Interviewer: What is the target, and where is its site?

Designer: The target is NPr, a bacterial phosphocarrier protein. The site is a mostly helical surface that mixes hydrophobic side chains with polar and positively charged ones. All structures and binding outcomes here are computed predictions, not measurements.

Interviewer: The target's sequence is: MQRRTVQVTNRLGLHARAAAKLVQVANRFQSAITLARSDTGQTADAKSILGVLLLAASAGTHLDVTTSGEDEMEAIEAICRLIESKFGEEEGRPGS

The starting design, an 86-residue minibinder, is: SKGMAFDLLQMAALSATIPGMEEPIRRIERRLREVLEEDFSREERREVRRFMELMVESVREERSMFEEEVAEDLLAFLNEVIRRLQ

Backbone model:
Amino acid sequence: MQRRTVQVTNRLGLHARAAAKLVQVANRFQSAITLARSDTGQTADAKSILGVLLLAASAGTHLDVTTSGEDEMEAIEAICRLIESKFGEEEGRPGS
Amino acid sequence: SKGMAFDLLQMAALSATIPGMEEPIRRIERRLREVLEEDFSREERREVRRFMELMVESVREERSMFEEEVAEDLLAFLNEVIRRLQ
């Protein structure tokens, strides 16, 4: 089991496009991946677009990411990296 | 606009998890059909379609979040529109 806390910093937060990217990344792994809002304790399966959208995580929200499974190390690295990169380049920061 | 399509899909999905929202959901679905008739690029259509495919999977995996009729109606709508967005 791997656990890490990351902060949502993109301006629009976990709205539709960002949520879709997160779910697509999560689906690449066999591990169970859980997101929890640090402030409310609300949880979601990272492989569920409805669950992720229902978190309603805005900019500034801290998420506890938990992964458990055969590829849990790779899964937590990929999910946390995606969140920390503001879900890719189109969220406002140009890539290198 | 493409942003409106994503907003409407998000609203429909979130509303579907709330009991008694059948009429608002149908209104959102009607509006979405109108928005999707606008000029979208092939990339924009593909992007919206992928989001709808993710929604289908989520509704199927998490049926306990929905009343049965709402889930069935939402799935029928999503699959119909996905087919049209190819």

The first step is Lys2→Val, in the binder's first helix. What happens?

Designer: The variant is predicted to bind far more tightly and becomes the running best. The starting design has no reliable placement on NPr, whereas this one docks with Val2 just grazing the target's Arg17. So light a contact hardly explains the gain. Removing a positive charge near that arginine may contribute.

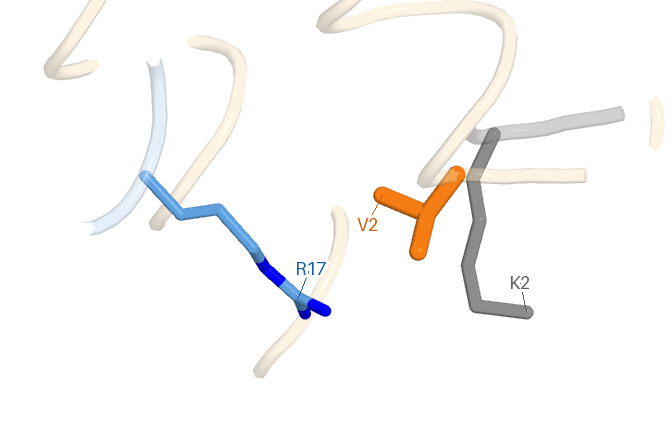
Lys2→Val beside the target's Arg17, with the old side chain in gray, the new one in orange and the target residue in blue. Each close-up shows one of several predicted models, with close polar atoms joined by dashes; only those that persist from model to model count as bonds in the text.

Interviewer: What about Leu54→Ile, in the binder's third helix?

Designer: It is predicted to impair binding severely, so leucine stays. Leu54 rests against the target's Ala20, Val23 and Ile49. Isoleucine trades Ala20 for Gln24, and the binder's Ser58 loses its hydrogen bonds to the target's Ser48 and the backbone of Ile49 and Leu50. Isoleucine branches closer to the backbone, which may shift how the helix sits.

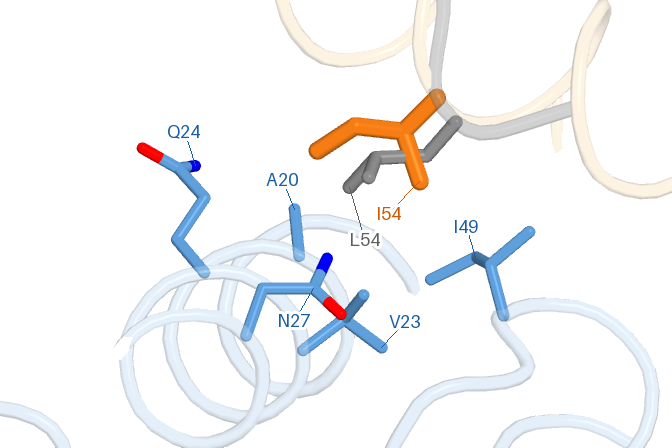
Leu54→Ile with the target's Ala20, Val23, Gln24, Asn27 and Ile49.

Interviewer: How does Arg50→Glu fare, on the same helix?

Designer: Predicted binding is about the same, and the mutation is not kept. Arginine leans on the target's Gln24, while glutamate forms a hydrogen bond with it. A neutral amide can plausibly accommodate a neighbor of either charge.

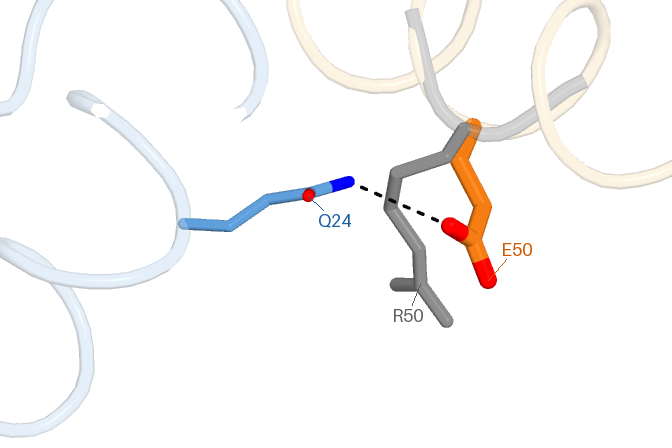
Arg50→Glu beside the target's Gln24.

Interviewer: And Met55→Lys, also in the third helix?

Designer: That design is predicted to bind much more weakly, so the running best stands. Met55 lightly touches the target's Ile49, and with lysine the binder has no dependable docking position. Both side chains are long and flexible, but lysine's charge is probably costly beside a hydrophobic surface.

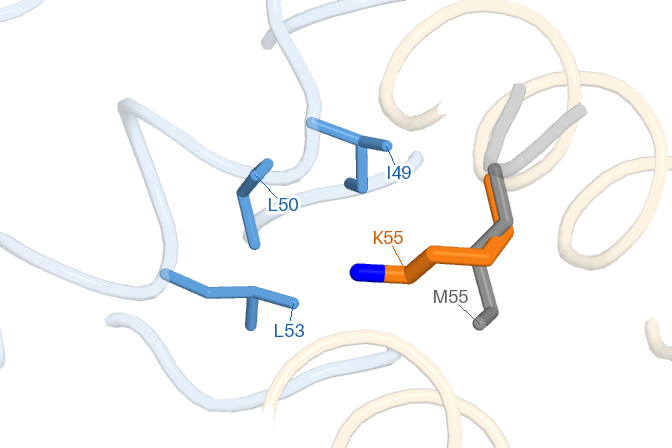
Met55→Lys laid onto the earlier design's pose, with the target's Ile49, Leu50 and Leu53.

Interviewer: What does Glu47→Leu do, earlier in that helix?

Designer: It is predicted to impair binding greatly, and Glu47 remains. The glutamate forms a salt bridge with the target's Arg17. Leucine cannot pair with a charge, which likely explains why no convincing complex emerges.

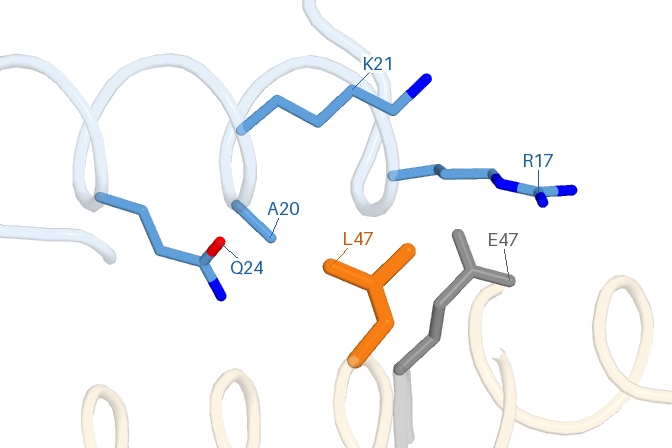
Glu47→Leu with the target's Arg17, Ala20, Lys21 and Gln24.

Interviewer: What comes of Arg50→Leu in the binder?

Designer: The variant is predicted to bind about as tightly as the running best, which keeps its arginine. Leucine also lies against the target's Gln24. Elsewhere, the binder's Met55 settles onto the target's Ile49, while its Ser58 loses hydrogen bonds to the target's Ser48 and Leu50 backbone. The gain and losses may offset each other.

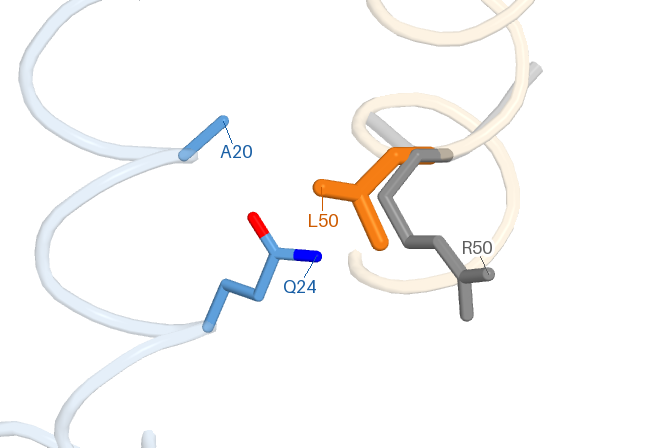
Arg50→Leu with the target's Ala20 and Gln24.

Interviewer: What about Ser58→Trp, farther along the third helix?

Designer: This one is predicted to bind far more weakly and is dropped. Ser58 makes hydrogen bonds to the target's Ser48 and the backbone of Ile49 and Leu50. With tryptophan, the binder's placement becomes uncertain. A small hydroxyl can approach a backbone closely, where a bulky ring probably cannot fit.

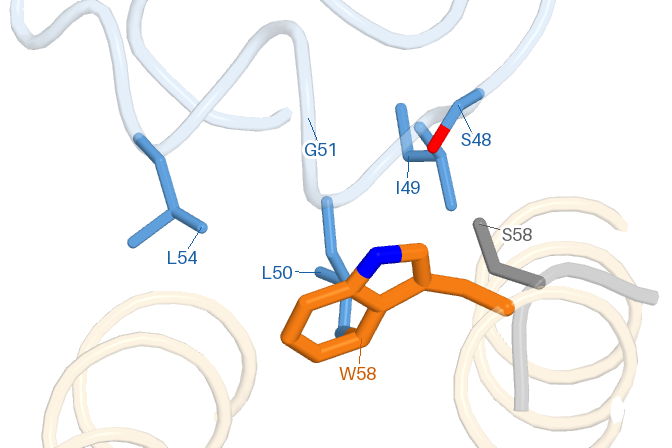
Ser58→Trp with the target's Ser48, Ile49, Leu50, Gly51 and Leu54.

Interviewer: Back in the first helix, how does Val2→Gln compare?

Designer: It is predicted to impair binding sharply, so valine is retained. Glutamine turns a faint touch on the target's Arg17 into a hydrogen bond, but the binder's Ser58 loses its bond to the target's Ile49 backbone. Since neutral glutamine and charged lysine both fare poorly, charge cannot be the whole story. Valine's small size or hydrophobicity may matter.

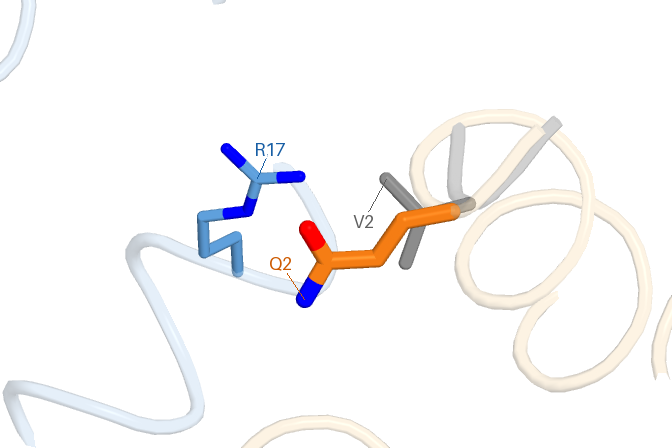
Val2→Gln beside the target's Arg17.

Interviewer: The next step is Phe51→Arg, in the third helix. What is the result?

Designer: The design is predicted to bind much more weakly and is set aside. Phe51 contacts the target's Ala16, Ile49 and Leu53, and the arginine variant has no trustworthy pose. A long, charged side chain seems ill suited to that nonpolar patch.

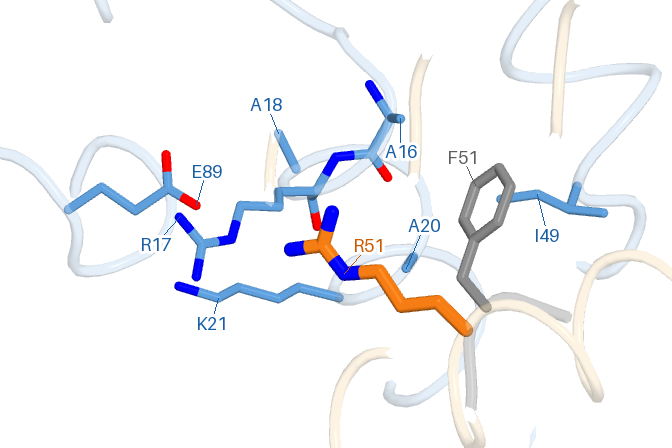
Phe51→Arg laid onto the earlier design's pose, with target residues including Ala16, Arg17, Ala20, Lys21 and Ile49.

Interviewer: And the binder's Ser58→Leu?

Designer: Leucine is predicted to impair binding heavily, so serine stays. It has no hydroxyl to bond with the target's Ser48 or the adjoining backbone, and the complex is no longer well defined. As with tryptophan, either added bulk or lost hydrogen bonding could be responsible.

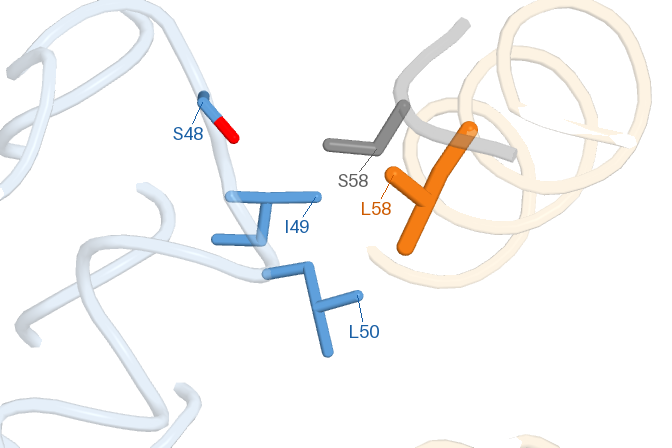
Ser58→Leu with the target's Ser48, Ile49 and Leu50.

Interviewer: What happens with Glu62→Lys, in the loop after that helix?

Designer: Predicted binding hardly changes, and the running best keeps glutamate. A hydrogen bond to the target's Ser48 gives way to contact with its Leu50, and the binder's Met55 sits more snugly against the target's Ile49. The new packing may compensate for the missing bond.

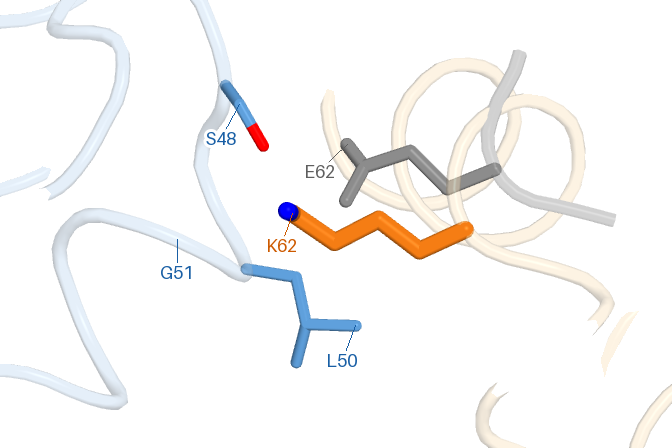
Glu62→Lys with the target's Ser48, Leu50 and Gly51.

Interviewer: And Glu62→Ile at the same position?

Designer: That variant is predicted to bind far more weakly and is not carried forward. Like lysine, isoleucine exchanges the bond to the target's Ser48 for contact with Leu50, so the contacts do not explain the difference. Perhaps the loop needs a flexible side chain with a polar tip.

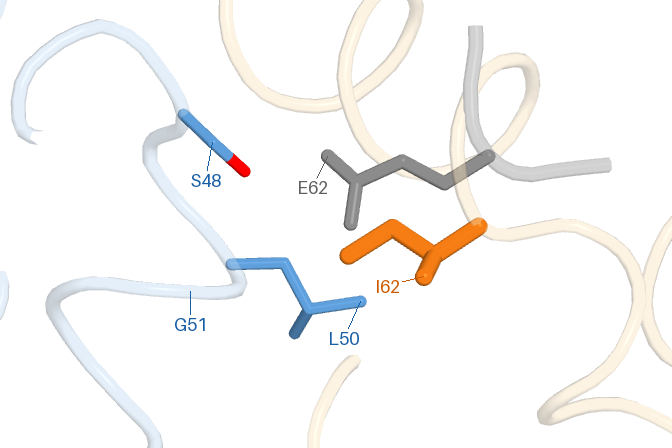
Glu62→Ile with the target's Ser48, Leu50 and Gly51.

Interviewer: How does the binder respond to Phe51→Thr?

Designer: It is predicted to bind more tightly, and Thr51 joins Val2 in the running best. Where phenylalanine meets the target's Ala16, Ile49 and Leu53, threonine rests on Ala20. The binder also gains packing from Gln10, Glu47 and Met55 onto the target's His15, Arg17 and Ile49, respectively. A compact residue, unlike phenylalanine or arginine, may let the surrounding surfaces close together.

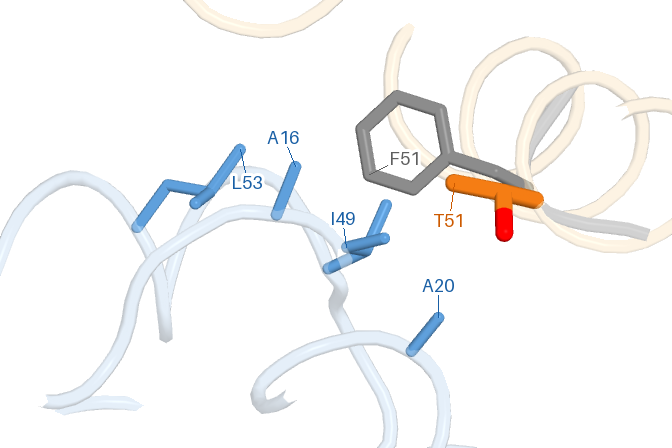
Phe51→Thr with the target's Ala16, Ala20, Ile49 and Leu53.

Interviewer: On that design, what does Met55→Arg do?

Designer: It is predicted to impair binding severely, so methionine remains. Met55 now sits against the target's Ile49, and arginine leaves the binder without a reliable placement. Together with the lysine result, this suggests that a positive charge is unwelcome at this hydrophobic contact.

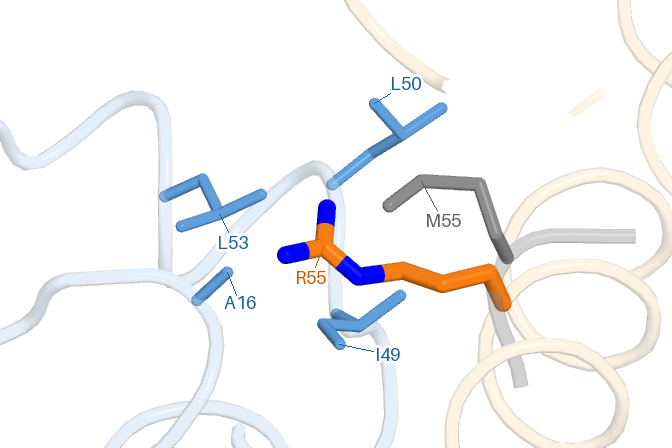
Met55→Arg laid onto the earlier design's pose, with the target's Ala16, Ile49, Leu50 and Leu53.

Interviewer: What about Met52→Ala, also in the third helix?

Designer: The mutation is predicted to improve binding and enters the running best. Neither residue makes a consistent contact with NPr, and the binder's Gln10 and Glu47 lose their packing on the target's His15 and Arg17. The contacts do not account for the gain. Alanine favors helices, so an effect on the binder's own fold is possible.

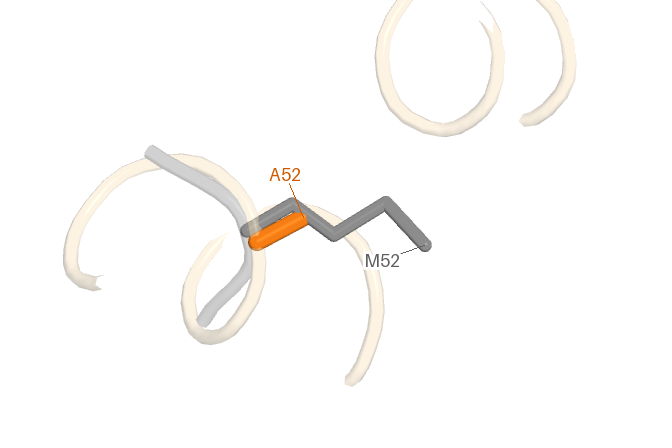
Met52→Ala, with no target residue near enough to be drawn.

Interviewer: With Thr51 and Ala52 in the binder, how does Arg50→Glu fare?

Designer: It again leaves predicted binding about the same, so arginine stays. As before, packing against the target's Gln24 is replaced by a hydrogen bond to it, and the two interactions appear to serve equally well.

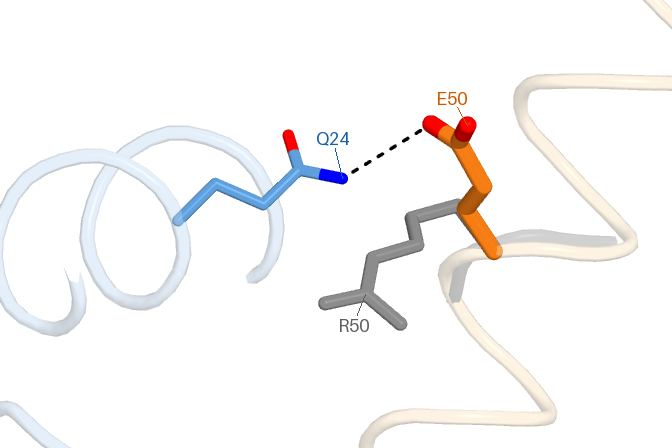
Arg50→Glu next to the target's Gln24.

Interviewer: And Glu57→Lys, on the same helix?

Designer: The design is predicted to bind much as before, and the running best is unchanged. Neither side chain engages NPr steadily, which is probably why reversing the charge matters so little.

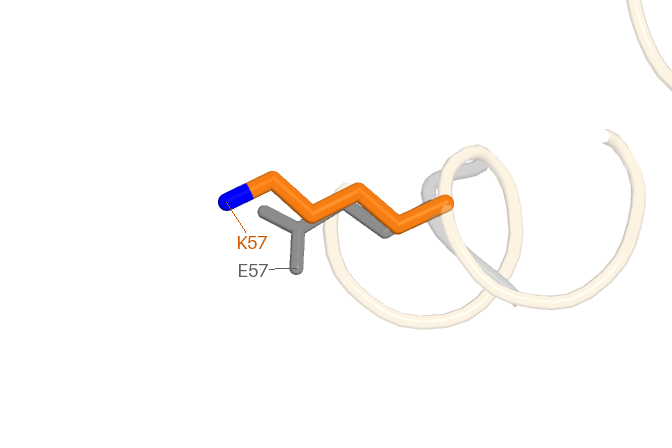
Glu57→Lys, with no target residue close enough to show.

Interviewer: What does Asp39→Pro do, in a binder loop?

Designer: It is predicted to have little effect on binding and is not kept. Neither aspartate nor proline has a lasting contact with the target, and the loop apparently tolerates proline's restricted backbone.

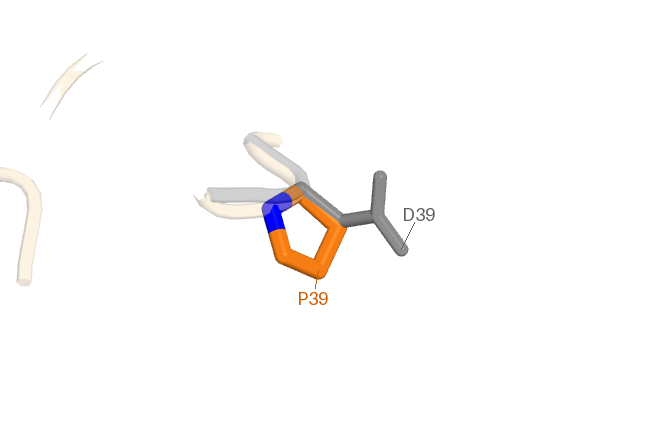
Asp39→Pro, with no target residue near enough to appear.

Interviewer: Which design is best overall?

Designer: The one carrying Lys2→Val/Phe51→Thr/Met52→Ala. It is predicted to bind far more tightly than the start, with a confidently modelled interface. Its sequence is: SVGMAFDLLQMAALSATIPGMEEPIRRIERRLREVLEEDFSREERREVRRTAELMVESVREERSMFEEEVAEDLLAFLNEVIRRLQ

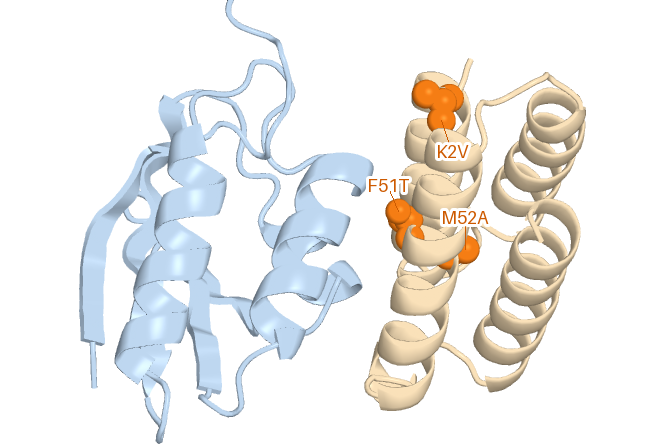
The whole final complex, with the target in pale blue, the binder in pale orange and the side chains that differ from the start as orange spheres.

Interviewer: What does this target want from a binder?

Designer: The predictions favor a helix with a hydrophobic center and polar anchors on either side. In the center, the binder's Leu54 fits against the target's Ala20, Val23, Gln24 and Ile49, its Met55 against Ile49, and its compact Thr51 against Ala20. On one side, the binder's acidic Glu47 pairs with the target's Arg17. On the other, its small Ser58 forms hydrogen bonds with the target's Ser48 and Leu50 backbone, and its Glu62 also bonds to Ser48.

Around these, the binder's Phe6 covers the target's Ala16 and Arg17, and its Gln10 bonds to the Ala16 backbone and touches Leu53. The binder's Leu14 and Met65 meet the target's Leu54, and its Phe66 meets the target's Leu50, although no step tests these five positions.

Within the binder, the predictions also favor valine at 2 and alanine at 52, and they tolerate the changes tried at 39, 50 and 57, as well as lysine at 62. They argue against positive charge at 51 or 55, bulky hydrophobic residues at 58, isoleucine at 54 or 62, long polar side chains at 2, and giving up the salt bridge at 47.